A minibinder against PqqD from Zhihengliuella

The starting design is a 76-residue minibinder that rests two helices, a long loop and a short strand on its target, coenzyme PQQ synthesis protein D (PqqD) from Zhihengliuella. All structures here are predicted, and every change in binding is a model's assessment of them, not a measurement.

Target sequence: MTAAAMERRTVWSRSENVAEVPSPDEGRYAVLPLGPGQEVPLILAGTGAAVWEEVAAGGTTEALVERLAARYDVAPEAIFGQVCAFLDELAGRHLISGVSHND

Starting design: PSLLAKLKKKIIKKYIDKKAAAKIVLKVLSKKNPPPEEPIPPPPEFGKEGLYKIKPTEEQLEEAEKALDEYFEKQQ

Predicted complex (target, then binder):
Amino acid sequence: MTAAAMERRTVWSRSENVAEVPSPDEGRYAVLPLGPGQEVPLILAGTGAAVWEEVAAGGTTEALVERLAARYDVAPEAIFGQVCAFLDELAGRHLISGVSHND
Amino acid sequence: PSLLAKLKKKIIKKYIDKKAAAKIVLKVLSKKNPPPEEPIPPPPEFGKEGLYKIKPTEEQLEEAEKALDEYFEKQQ
């Protein structure tokens, strides 16, 4: 069924209740959500680190996909599905939150 | 419950500045689990290469808890 990230106007931000230690020289972020249900710390690396950085800048799914496409010199439609799937994964782990345009 | 779950519970229950406590633990645990350096693929492969679980040993968890306790002892 439709995931929230595939709504192009869903507005993303990092969740408030997450601890983060950046390692920018290595292109990595160690994160730990502080709410219930996620007890394992995580590493965001590679394209995952790029997505994490773009979510900090904020904006809609469409804006995030456009910025990532520009960063990687690819068409936005080529990565749209992959970026949406990853955003939903991060949201399911309580690292980011999305708000629809009807909010 | 696992030692990691107990440590997270200590962070949340014992300390007012939960993010500062969690960052101390994350610094310790992330240093000893760097993945091997791999080239970032030119085409995006989101979801497969972007997110990894840290799998600390008991020794690493003890080190993290010690660092946490030492930091907050200095804070009084």

The binder's first helix lies along the target loop around L34, and its second covers the target's sheet near V21. From the long loop, binder F46 reaches between target helices, among V51, L68 and I79. Binder residues G50 to I54 run alongside target P41 to A45, joined to them by backbone hydrogen bonds. Each design below is compared with its parent, the best design up to that point.

1. S30A/Y52D scores below the parent and is dropped. Binder position 30, in the second helix, only grazes the target with either side chain. On the binder strand, aspartate keeps the backbone hydrogen bond from position 52 to target I43 but loses the tyrosine's packing against target A45. Trading a ring for a short, charged group may be the cost, though this pair alone cannot separate the mutations.

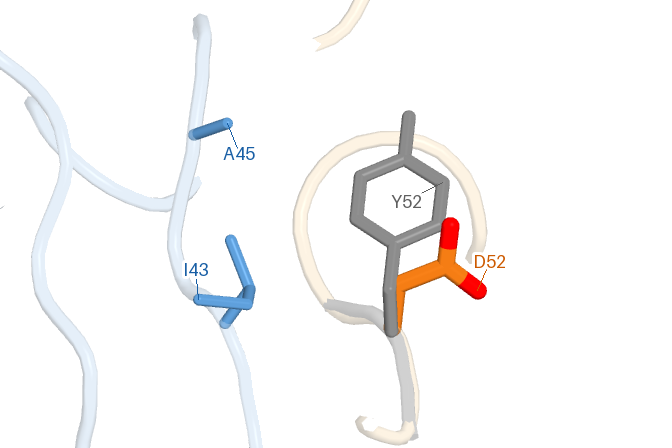
Y52D beside target I43 and A45, with the old side chain in gray, the new one in orange and target residues in blue. Here and below, any dashes link polar atoms that lie close in one sampled model; the text goes by what most predictions agree on, which may be fewer bonds.

2. K23N/Y52F is predicted to be tolerated, scoring about level with the parent, which is retained. In the second helix, asparagine rests against target V21 as the lysine does. Phenylalanine keeps the backbone bond to target I43 and gives up the contact with target A45, while binder I40 gains packing on target E89 and R93. Neither the tyrosine hydroxyl nor its A45 contact appears essential in this combination.

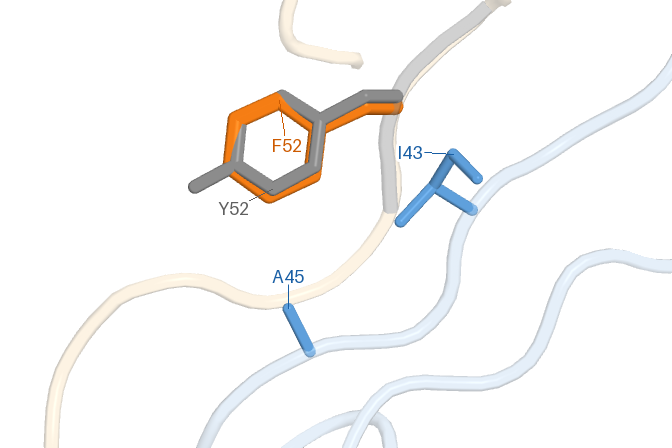
Y52F with target I43 and A45.

3. With I12K, the modelled interface deteriorates. Binder I12, in the first helix, lies against target L34, whereas lysine forms a hydrogen bond to the backbone of target G35. Nearby binder K8 also loses its packing on L34 and its bonds to the backbone of target G35 and Q38. The new polar contact seems a poor exchange for a nonpolar one that may help hold the helix against this loop.

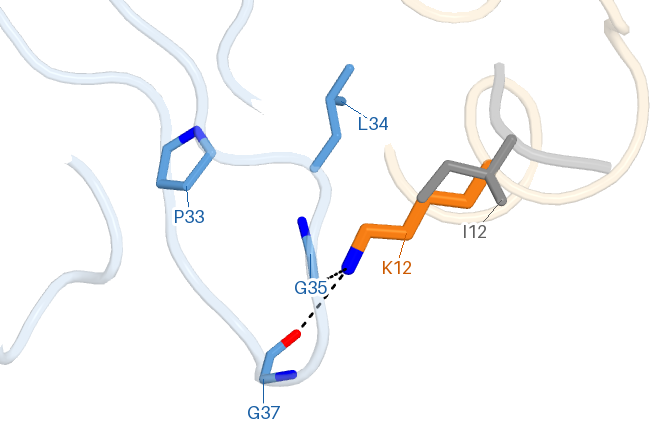
I12K with target P33, L34, G35 and G37.

4. L51Y/Y52K is computed to be unfavorable. Binder L51 points from the strand into a largely nonpolar pocket formed by target L42, L44, F86, L90 and R93. Tyrosine adds hydrogen bonds to target E89 and R93 but no longer touches L90, and lysine at 52 loses the packing on target A45. A hydroxyl may seat the ring differently in the pocket, or the missing aromatic at 52 may be responsible; the two effects cannot be separated here.

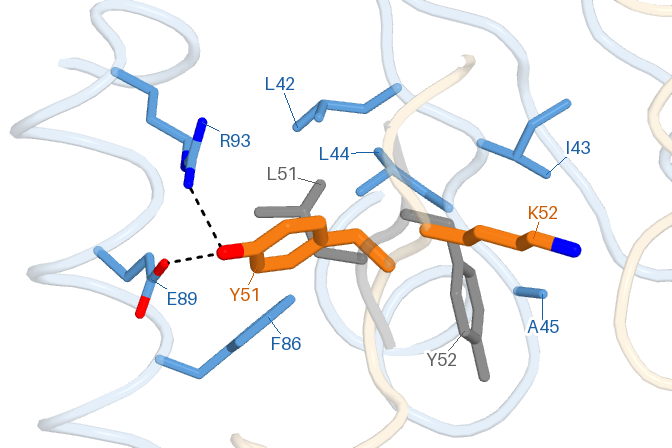
L51Y/Y52K among target L42, I43, L44, A45, F86, E89 and R93.

5. I54Y is predicted to be damaging. Just past the binder strand, I54 packs against target P41 and I43 and shares a backbone hydrogen bond with P41. Tyrosine still touches both residues, but that bond disappears. The larger ring plausibly pushes the main chain away from its pairing position.

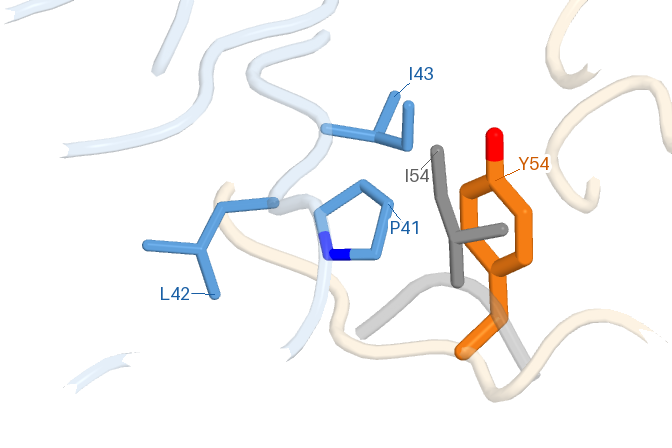
I54Y with target P41, L42 and I43.

6. Y52D on its own scores below the parent. Again the backbone bond to target I43 survives and the packing on target A45 goes; binder L26 also loses touch with target P41. The aspartate is therefore enough to cause a predicted loss without S30A. Since phenylalanine also gives up A45 in design 2, the nature of the side chain probably matters more than that contact.

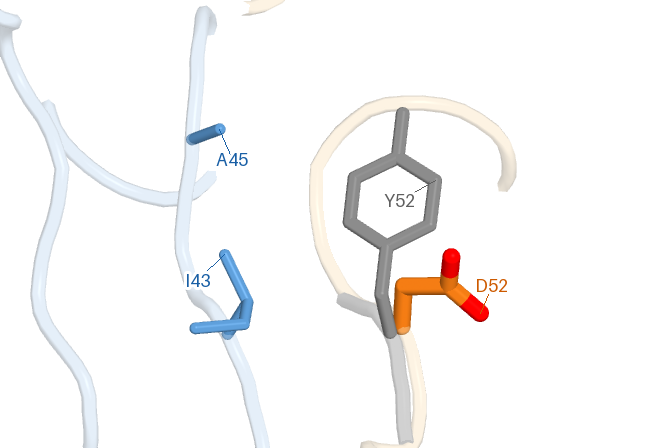
Y52D next to target I43 and A45.

7. L26S/Y52F scores far below the parent. The binder cannot be placed reliably on the target, so there are no new contacts to read. In the parent, binder L26 extends from the second helix onto a nonpolar patch of target A19, V21, A30, V31, L32 and P41, which a small, polar serine would cover poorly. Y52F is tolerated in design 2, making L26S the likelier cause, although it is not tested alone.

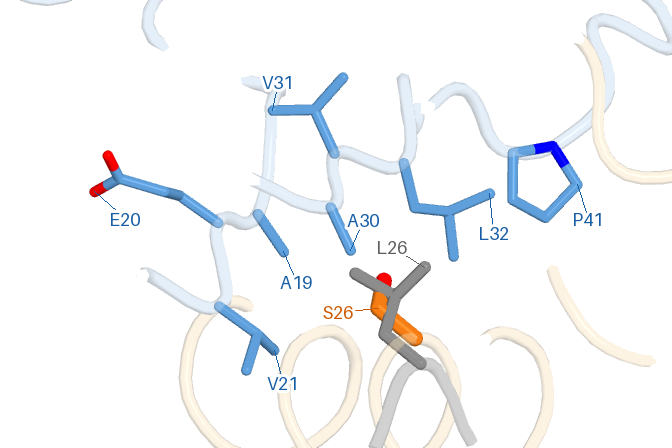
L26S with target A19, E20, V21, A30, V31, L32 and P41.

8. E45L is computed to be about neutral and is not carried forward. Binder E45, in the long loop, only brushes target T47 and Q82, while leucine settles against target T47, Y72 and I79. Elsewhere, binder E37 gains a salt bridge to target R28, and binder F46 trades target V83 for V74. These added contacts bring no clear predicted gain.

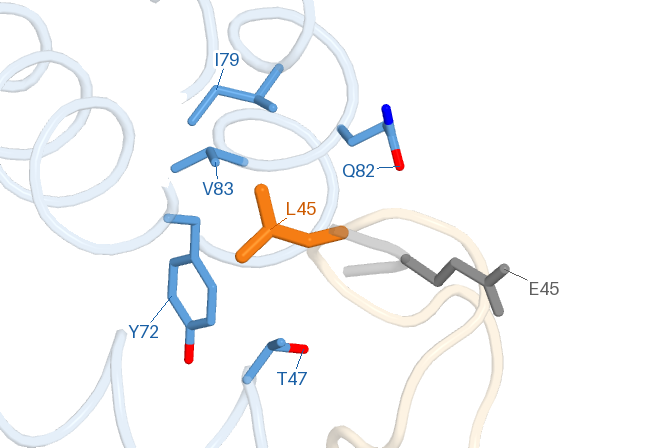
E45L with target T47, Y72, I79, Q82 and V83.

9. Under Y52P, the modelled interface deteriorates sharply. Proline retains a backbone bond with target I43 and packs against it, but the contact with target A45 is lost, as is the backbone bond between binder G50 and A45. Proline has no amide hydrogen and restricts the main chain, so it probably distorts the strand pairing as well as removing the aromatic ring.

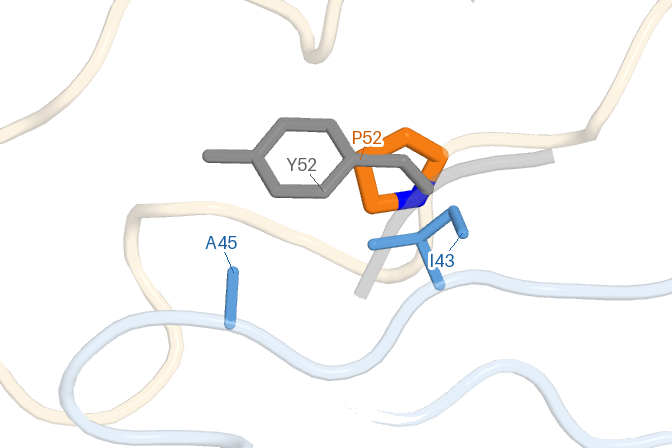
Y52P with target I43 and A45.

10. K18R/Y52T is predicted to be damaging. Position 18, in the binder's second helix, stays at the fringe of the interface near target L34. Threonine at 52 holds the backbone bond to target I43 without reaching A45, and binder K8 loses contacts with target L34 and G35. Threonine generally suits strands, so the result hints that position 52 needs more than a strand-forming residue, though K18R may contribute.

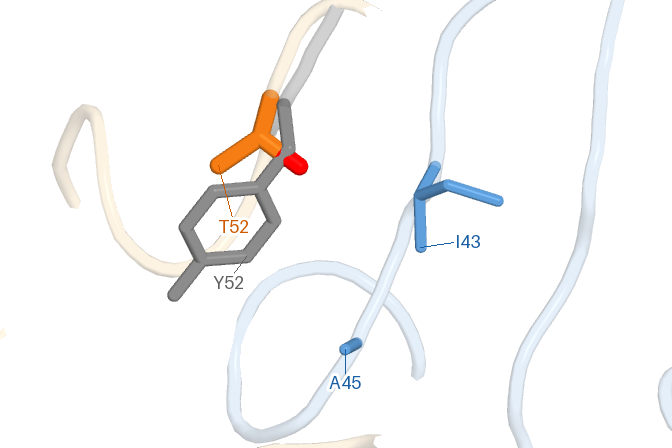
Y52T alongside target I43 and A45.

11. I54F is computed to be unfavorable. Like tyrosine, phenylalanine keeps the packing on target P41 and I43 but loses the backbone bond to P41. The shared result points to the bulk or shape of the ring, more than a hydroxyl, as the difficulty at this end of the strand.

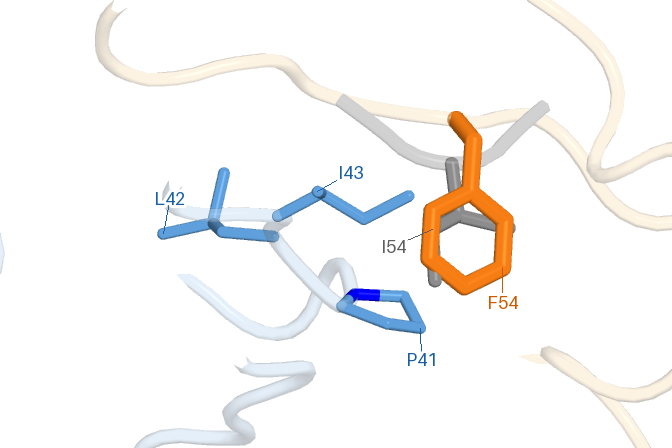
I54F with target P41, L42 and I43.

12. K23R/P43I scores above the parent and replaces it. In the second helix, arginine keeps the lysine's contact with target V21 and also lies against target E20, an acidic neighbour that may suit its broad, positively charged group. Binder position 43, in the long loop, has no lasting target contact before or after, but removing proline could let the loop adjust, and the backbone of binder E45 gains a bond to target T47. Either mutation, or both, may account for the gain.

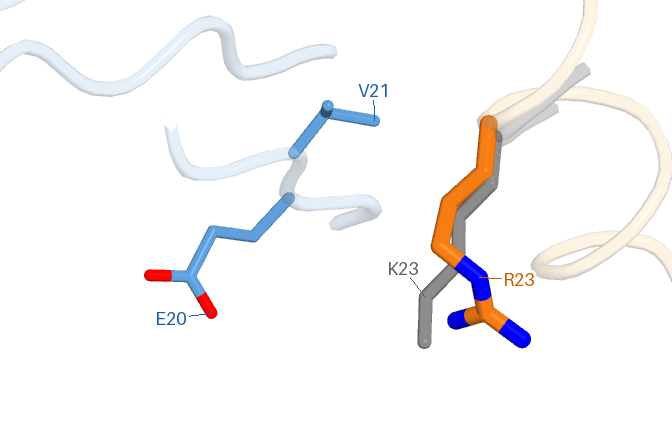
K23R with target E20 and V21.

13. Y52D, now added to K23R/P43I, is predicted to be damaging. Aspartate once more preserves the backbone bond to target I43 and loses the packing on target A45. A new salt bridge between binder K8 and target E39 does not make up the difference, so the penalty persists in this parent.

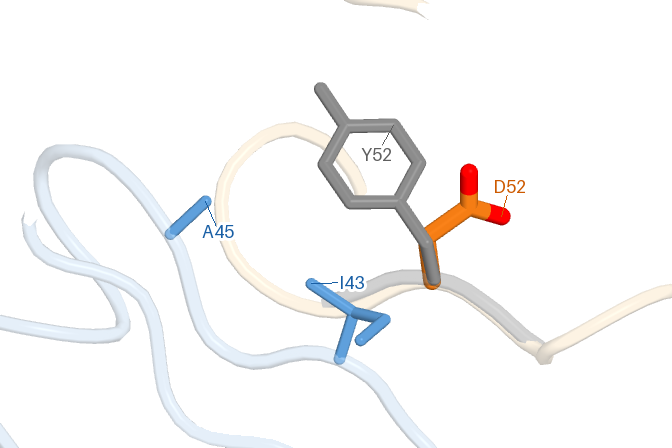
Y52D with target I43 and A45.

14. With L51F, the modelled interface improves, and this design becomes the parent. Phenylalanine touches the same target residues as leucine does in the preceding parent: L42, L44, F86, E89, L90 and R93. The larger nonpolar side chain probably fills the pocket more completely, and unlike the tyrosine of design 4 it stays in contact with L90. Among the shifts elsewhere, binder K8 gains a salt bridge to target E39 and binder A22 meets target L34, while binder Y52 no longer packs against target A45.

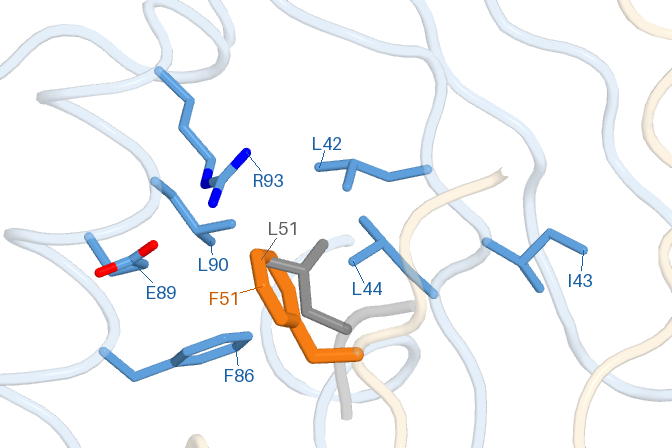
L51F among target L42, I43, L44, F86, E89, L90 and R93.

15. N33Q is computed to be strongly unfavorable. Binder N33, in the loop after the second helix, only skims target I43, and glutamine makes no stable contact. Nearby binder P35 loses its packing on target R28 and I43, and binder K8 loses a bond to the backbone of target G37. Asparagine may support the shape of this loop, but its own contacts do not explain so large a drop.

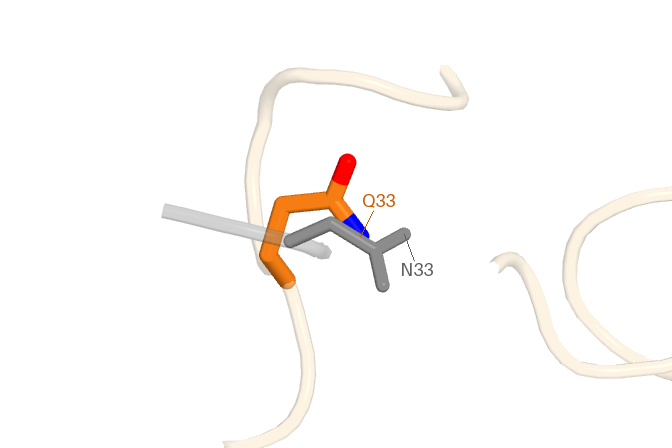
N33Q, with no target residue near enough to be drawn.

16. Y52V scores far below the parent. Valine keeps the backbone bond to target I43, the only steady contact tyrosine makes in this parent, but binder E49 loses its hydrogen bonds to target T47. One inference is that the aromatic ring helps organize the binder's strand and adjoining loop in a way a small, branched side chain cannot.

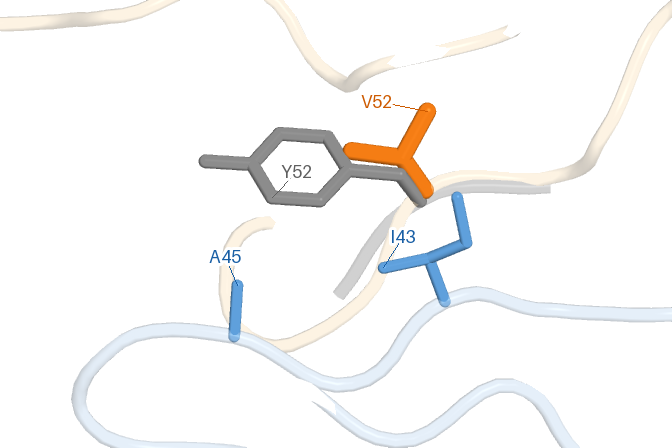
Y52V with target I43 and A45.

The best design overall is design 14, which carries K23R/P43I/L51F. It scores far above the starting design, and its interface is predicted with confidence.

Final design: PSLLAKLKKKIIKKYIDKKAAARIVLKVLSKKNPPPEEPIPPIPEFGKEGFYKIKPTEEQLEEAEKALDEYFEKQQ

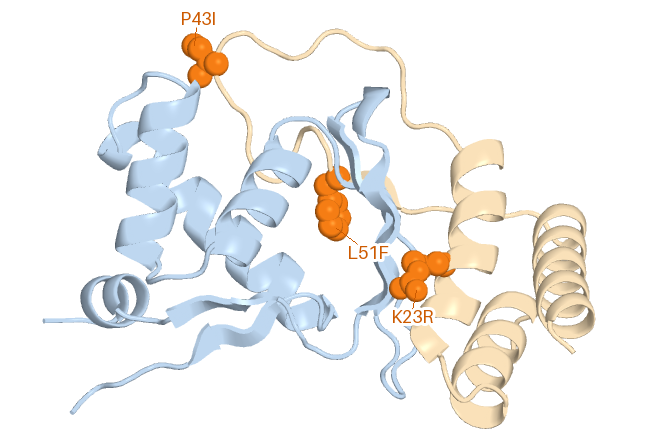
The whole final complex, with the target in pale blue, the binder in pale orange and the side chains that differ from the start as orange spheres.

For this target, the predictions favor a binder strand paired through its backbone with target P41, I43 and A45. Binder position 51 does best with a large nonpolar side chain, phenylalanine over leucine, in the pocket around target L44, F86 and L90. Position 52 favors an aromatic, although direct contacts do not show why: aspartate is damaging, and valine and proline much more so. Position 54 favors isoleucine over aromatic rings, which cost it a backbone bond.

Beyond the strand, the predictions favor nonpolar contacts from binder I12 to target L34 and, judging from a double mutation, from binder L26 to the target's sheet. Binder K8 and F46 also make extensive contacts, though neither is varied. Binder R23 and I43 are favored as a pair, and N33 is best kept despite its slight contact. The changes to avoid are polar residues at the nonpolar anchors and substitutions that disturb the strand pairing or the loop leading into it, even when they add contacts elsewhere.